# Nanobody substitutions against a methyltransferase DNA-binding domain protein

The surface covered by this nanobody combined a helix bearing aliphatic and acidic side chains with neighboring loops containing aspartate, proline and histidine. It belonged to a methylated-DNA-[protein]-cysteine S-methyltransferase DNA binding domain-containing protein from Candidatus Saccharibacteria. All structures and effects described here were predicted, and none was measured.

Target sequence: MSPKASFRQRIEELMAQVPAGEVATYGDLAGLAGQANASRIVGGIAHFGDPDLPWHRLVNRFGGLASGFHGGREAQAQLLEAEGVHCTNHIVDNFEALRWRPGQLSDQERAR

Starting nanobody: QVQLQESGGGLVQAGGSLRLSCTTSGFAFFLLTKSWFRQAPGEEREFVGAISVNGRTTDYADSVKGRFTISRDNAKNTFYLQMNSLKTEDTAVYYCAATPPAYRRLDEVSGYRYWGQGTQVTVSS

Predicted complex (target, then binder):
């Protein structure tokens, strides 16, 4: 059986933590999950992953939206706009200021 | 931009049934968490039920459990509220709502970005 189940689990747990109004990169999640060079695998996990996770908050290292997102870059942009994250030409405006910083875990998550 | 429109409201006798529809526009319909709320005159808007993006998880207010069912049809960009065994206390304006998926409670008004205009349901005794 593939070790991907453990890495995938960690990626999905991380994705669940990215709050509305913030974004993370594929590399951010890969690094936090312990495999910094696995950003392309994160893309596959996002594409086939649990659709109730906020995958729309996942962007490339330039803040760019994903052509492979379900419904395309326009759908991803619509979901981000609903959370107050504005995009121009399918790139997140003010991307670095909106980049998720994991030290902001909720009190419940810290208590675990 | 996502727009929601309810239909199917009306007058129904207690014990009867009614089916509400919420039709939405936009590319993101199948990616949204979807819910129904209701508001009686002079009351705050109250949670009725929600359905997850993948359609496998539903949650309902205790007052409607076993009587109301949420379903969806992604091909028609529509989701539904089937209301059975209606009671006079079910009289309200019913609203559909939708929001991007997130790891949060589904029963809070503040969690929903898109709202319909509402449809009146009146249950007579």

Numbering is sequential along each chain and follows no antibody scheme. Each mutant was made from and compared with the reference, the best design up to that point.

## L31D

The predicted effect of L31D, in CDR1, was negative. Binder Leu31 had rested against target His70 and Leu79, whereas the mutant could not be placed with confidence. A carboxylate was probably a poor partner for this partly nonpolar patch.

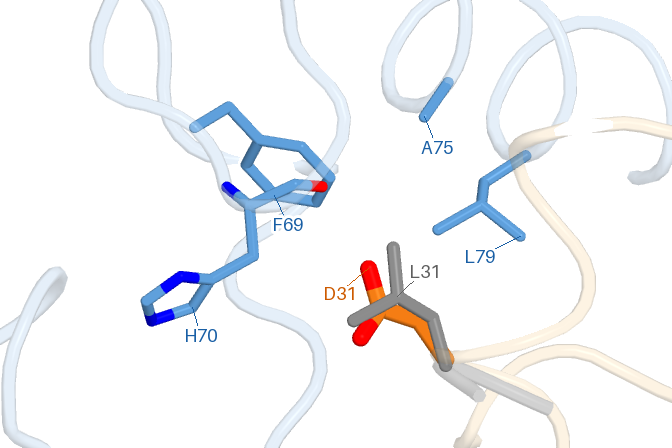
L31D overlaid on the reference pose near target His70 and Leu79, with the old side chain gray, the new one orange and target residues blue. Here and below, any dashes link polar atoms that lie close in one sampled model; the text goes by what most predictions agree on, which may be fewer bonds.

## L31T

L31T underperformed in silico, and no reliable binding mode emerged. Threonine is uncharged but short and branched near the backbone, so it may have failed to reach target His70 and Leu79 as leucine had.

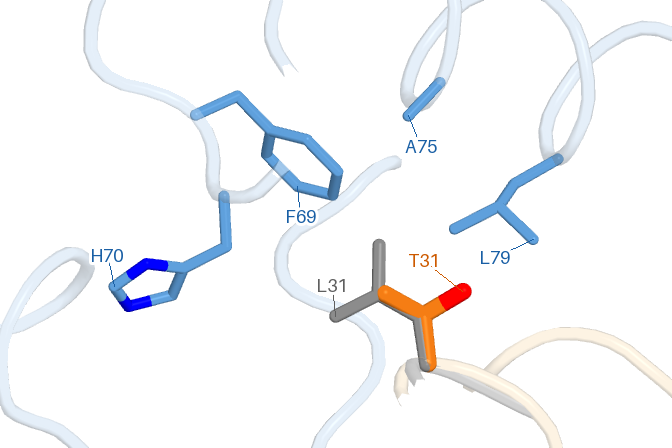
L31T laid onto the reference pose beside target His70 and Leu79.

## P100I

The calculation disfavored P100I, in CDR3. Binder Pro100 had sat against Leu79, Ala82 and Glu83 of the target helix, while the mutant's position was uncertain. Isoleucine preserved the nonpolar character, suggesting that proline's compact shape or backbone restraint mattered.

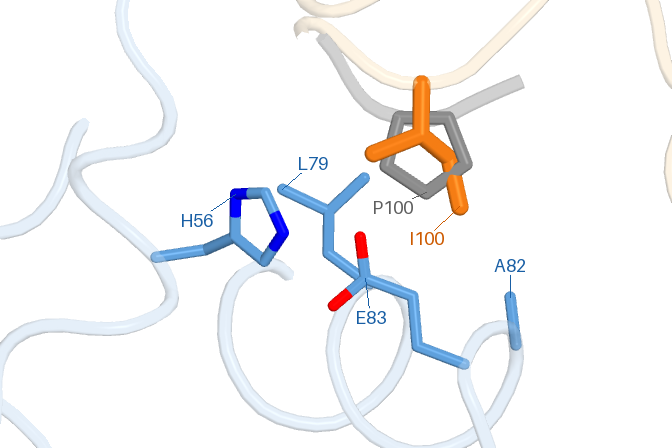
P100I with target His56, Leu79, Ala82 and Glu83.

## L31F

L31F came out behind in the prediction and gave no dependable complex. Although hydrophobic, the rigid ring may have fitted poorly where leucine had met target His70 and Leu79.

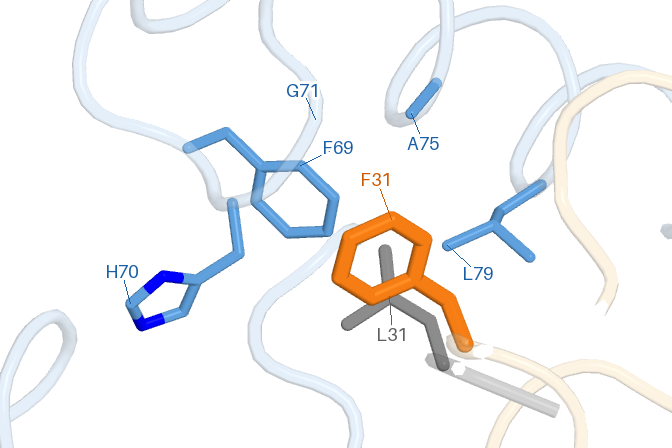
L31F among target Phe69, His70, Ala75 and Leu79.

## P100R

P100R was predicted to destabilize the complex. Arginine could in principle pair with target Glu83, one of proline's neighbors, but no convincing arrangement was found. Its length and charge plausibly conflicted with target Leu79 and Ala82.

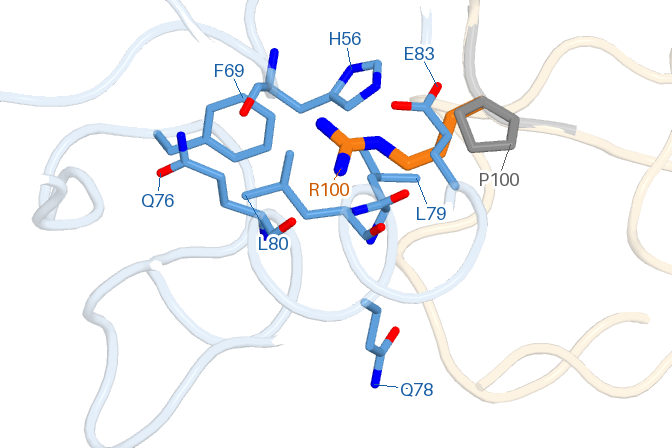
P100R superimposed on the reference pose near target His56, Leu79 and Glu83.

## P100L

The P100L mutant underperformed in silico. Proline's fit against the target helix gave way to an unresolved interface. Leucine lacks isoleucine's branch near the backbone, so added bulk or loss of the ring was the likelier shared problem.

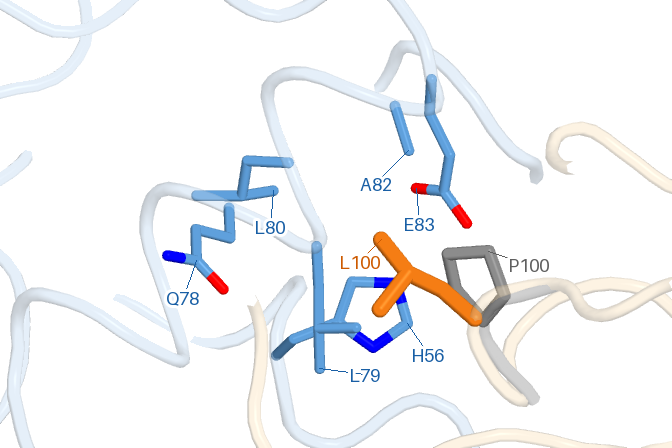
P100L overlaid on the reference pose by target Leu79, Ala82 and Glu83.

## A102T

A102T, in CDR3, had a negative predicted effect. Binder Ala102 had only grazed target Asp52 and Arg57, yet the mutant lacked a trustworthy placement. There may have been little room for a branched side chain.

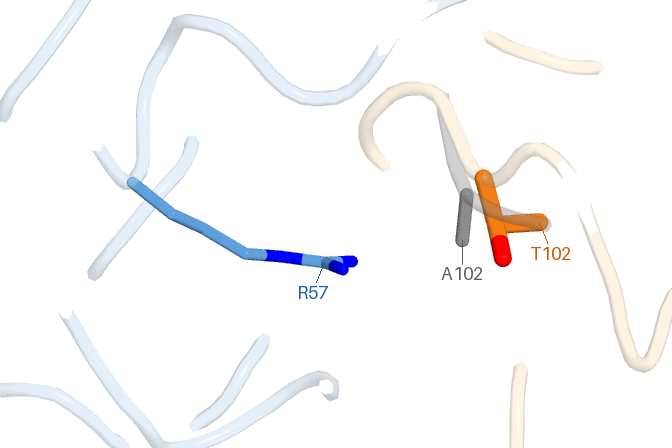
A102T beside target Arg57.

## P101E and R113A

Together, the CDR3 substitutions P101E and R113A were disfavored by the calculation. Binder Pro101 had lain against target Asp52 and His56, while binder Arg113 had touched target Ala82 and hydrogen-bonded to its backbone. The mutant's binding mode was unclear. Repulsion between glutamate and target Asp52 was plausible, but neither substitution was tested alone.

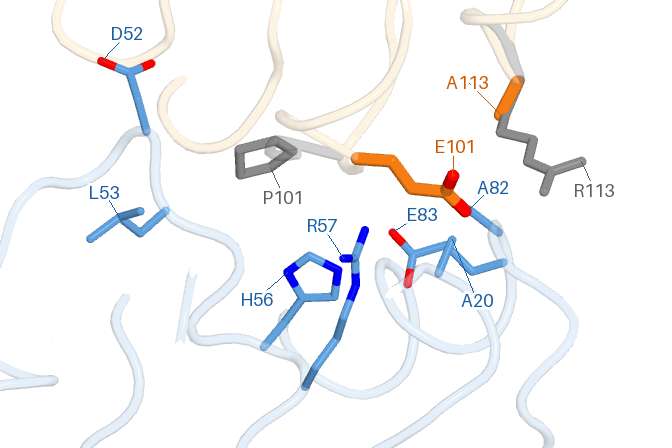
P101E and R113A laid onto the reference pose near target Asp52, His56 and Ala82.

## N54S

N54S, in CDR2, came out far ahead in the prediction and became the reference. Binder Asn54 had leaned on target Pro51; serine instead formed hydrogen bonds with target Asp52, including through the backbone. Binder Ser52 also gained a hydrogen bond to that aspartate, and binder Arg56 a salt bridge to target Asp50, although binder Val53 lost its packing against target Asp52. The smaller side chain probably let CDR2 settle against the acidic loop.

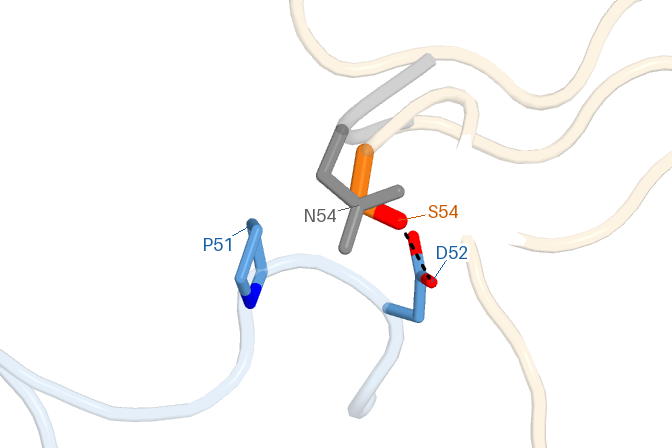
N54S with target Pro51 and Asp52.

## P100G

Against the new reference, P100G underperformed in silico. Glycine merely brushed target Leu79, giving up proline's seat on the helix. Contacts of binder Pro101 with target Leu53 and binder Tyr103 with target Ala16 also disappeared, consistent with a looser CDR3.

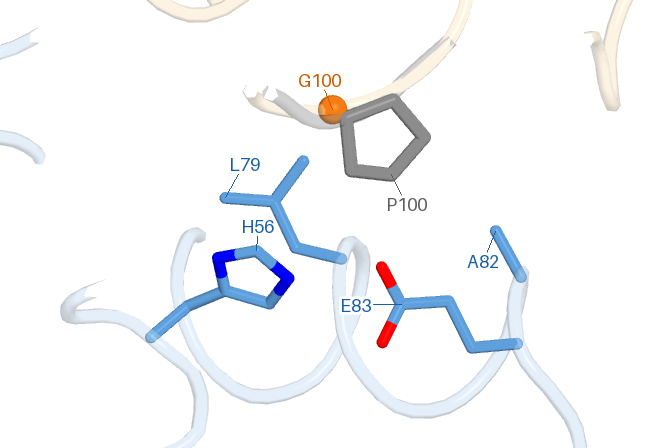
P100G facing target His56, Leu79, Ala82 and Glu83.

## P101V

P101V was predicted to destabilize the complex severely. Binder Pro101 had nestled against target Asp52, Leu53 and His56, but the mutant could not be positioned reliably. Consecutive prolines may have held a CDR3 shape that valine could not maintain.

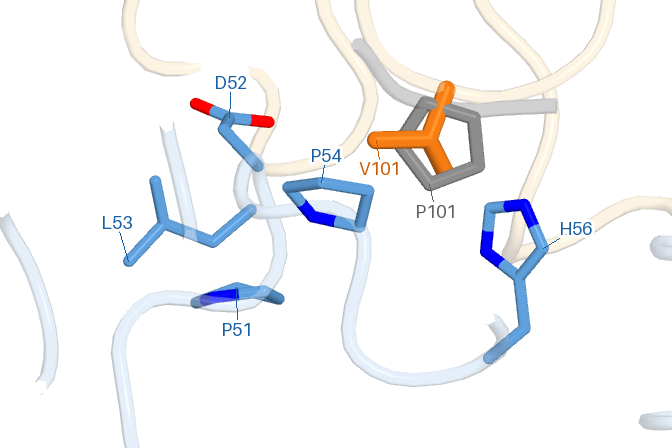
P101V near target Asp52, Leu53 and His56.

## F27Y and V53L

The calculation strongly disfavored F27Y combined with V53L. In CDR1, Tyr27 kept phenylalanine's packing against target Glu74 and Ala75, while packing against target Gln78 became a backbone hydrogen bond. In CDR2, Leu53 retained valine's contacts with target Pro51 and Asp52. Farther away, binder Pro101 lost contact with target Leu53 and His56. The extra bulk may have shifted the nanobody, though neither substitution could be blamed individually.

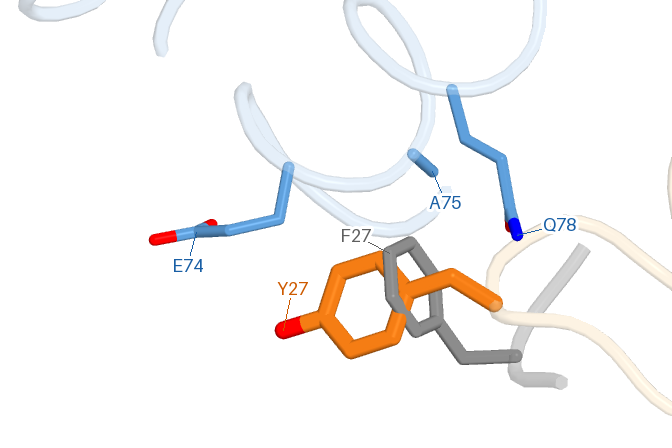
F27Y beside target Glu74, Ala75 and Gln78.

## A102G

A102G outperformed the reference in silico and was carried forward. Where alanine had hardly reached the target, glycine formed a backbone-to-backbone hydrogen bond with target Asp52. Binder Pro101 gained a backbone hydrogen bond to target Arg57, while binder Leu31 left target His70 and binder Tyr103 left target Ala16. Taken with the threonine mutant, this suggested that a side chain here obstructed close backbone approach.

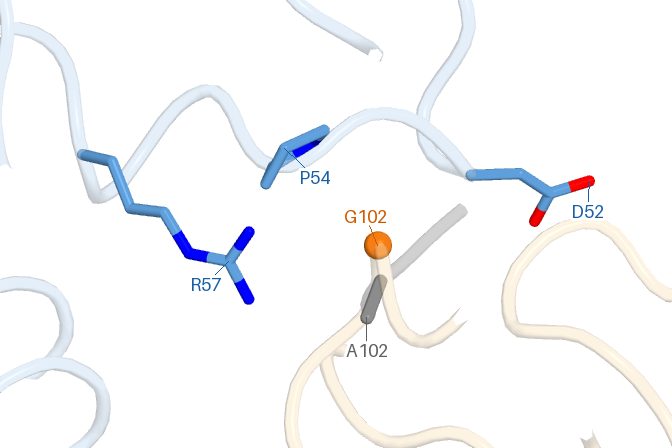
A102G with target Asp52, Pro54 and Arg57.

## P100R and E108D

The mutant pairing P100R with E108D came out far behind in the prediction and had no well-defined interface. Binder Glu108, in CDR3, had made no lasting target contact, whereas binder Pro100 had engaged the helix. Arginine was the likelier cause, having already been disfavored alone, but a contribution from E108D remained possible.

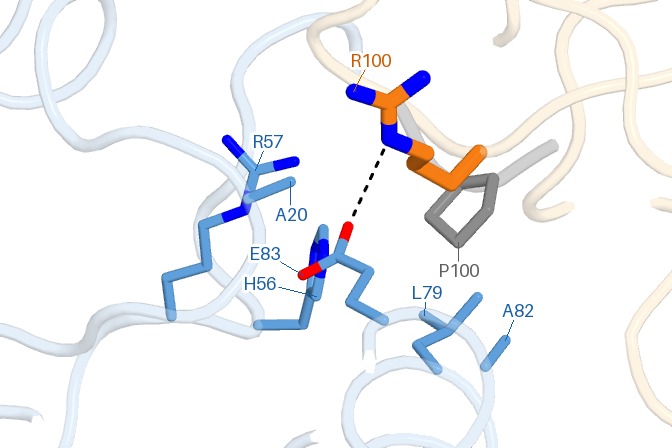
P100R among target His56, Leu79, Ala82 and Glu83.

## A28L and V109E

The joint predicted effect of A28L and V109E was positive, and both were kept. In CDR1, Ala28 had only skimmed target Gln78 and Leu79; leucine packed against target Ala75 and Gln78. Binder Leu31 regained target His70, although binder Gly102 lost its hydrogen bond to target Asp52. CDR3 position 109 had no steady target contact before or after. Fuller coverage of the helix was a plausible explanation, but the substitutions were never separated.

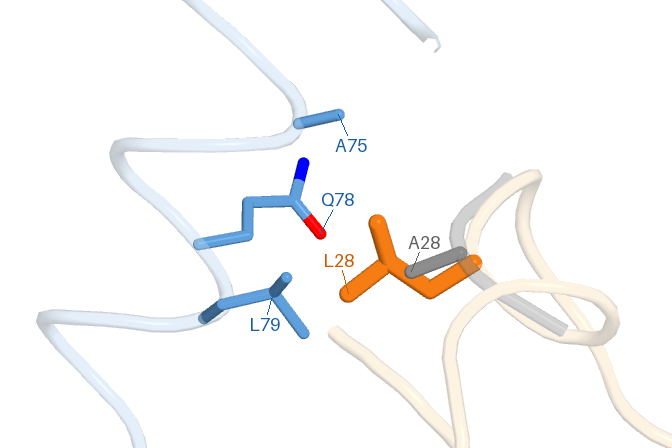
A28L against target Ala75, Gln78 and Leu79.

## P100S

P100S underperformed in silico by a wide margin. Serine hydrogen-bonded to target Glu83 but surrendered proline's packing against target His56, Leu79, Ala82 and Glu83. Binder Pro101 also lost target Leu53, and binder Tyr114 lost target Ala82. Although binder Gly102 recovered its bond to target Asp52, the polar gains apparently could not replace the packing.

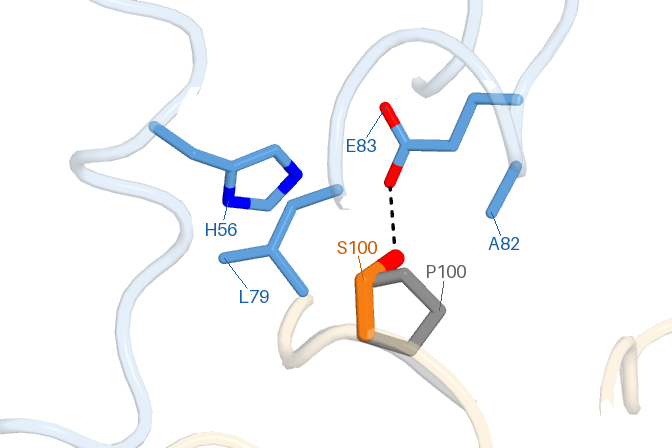
P100S with target His56, Leu79, Ala82 and Glu83.

## G111I

G111I, in CDR3, was predicted to stabilize the complex and was retained. Neither glycine nor isoleucine touched the target consistently, so direct contacts did not explain the result. Binder Gly102 regained its backbone bond to target Asp52, and binder Tyr103 gained a hydrogen bond to target Glu83, suggesting an indirect effect on loop shape.

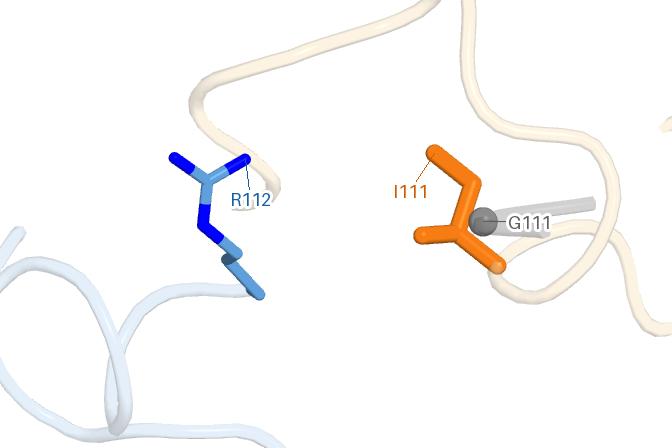
G111I shown with target Arg112.

## A28L, N54S, A102G, V109E and G111I combined

The best design overall carried these substitutions. It came out far ahead of the start in the prediction, with a confidently modelled interface.

Final nanobody: QVQLQESGGGLVQAGGSLRLSCTTSGFLFFLLTKSWFRQAPGEEREFVGAISVSGRTTDYADSVKGRFTISRDNAKNTFYLQMNSLKTEDTAVYYCAATPPGYRRLDEESIYRYWGQGTQVTVSS

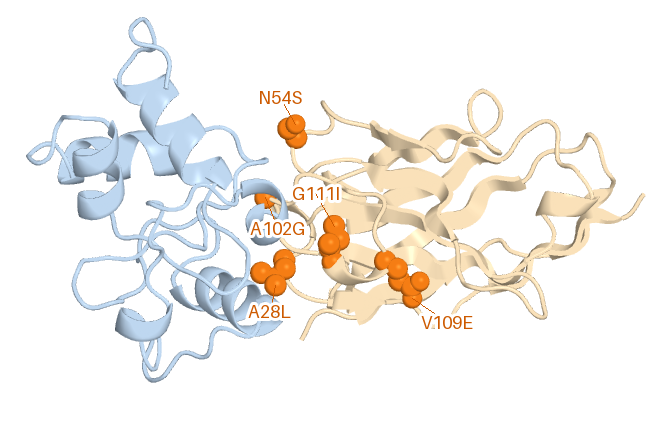
The whole final complex, with the target pale blue, the binder pale orange and the substituted side chains as orange spheres.

## What this target wants from a binder

Along the target helix, the predictions favored hydrophobic cover from binder Phe27, Leu28, Leu31 and Pro100, with binder Arg113 and Tyr114 against target Ala82 and binder Tyr103 hydrogen-bonded to target Glu83. Support for binder Leu28 came only together with V109E.

At the acidic loop, they favored small hydrogen-bonding residues and a positive charge. Binder Ser52, Ser54 and the Gly102 backbone converged on target Asp52, binder Val53 and Pro101 packed alongside, and binder Arg56 paired with target Asp50 and Asp52. Outside the steady contacts, isoleucine was preferred to glycine at binder position 111.

The calculations argued against replacing binder Pro100 or Pro101, exchanging binder Leu31 for an acidic, small polar or aromatic residue, enlarging binder position 102, or combining F27Y with V53L.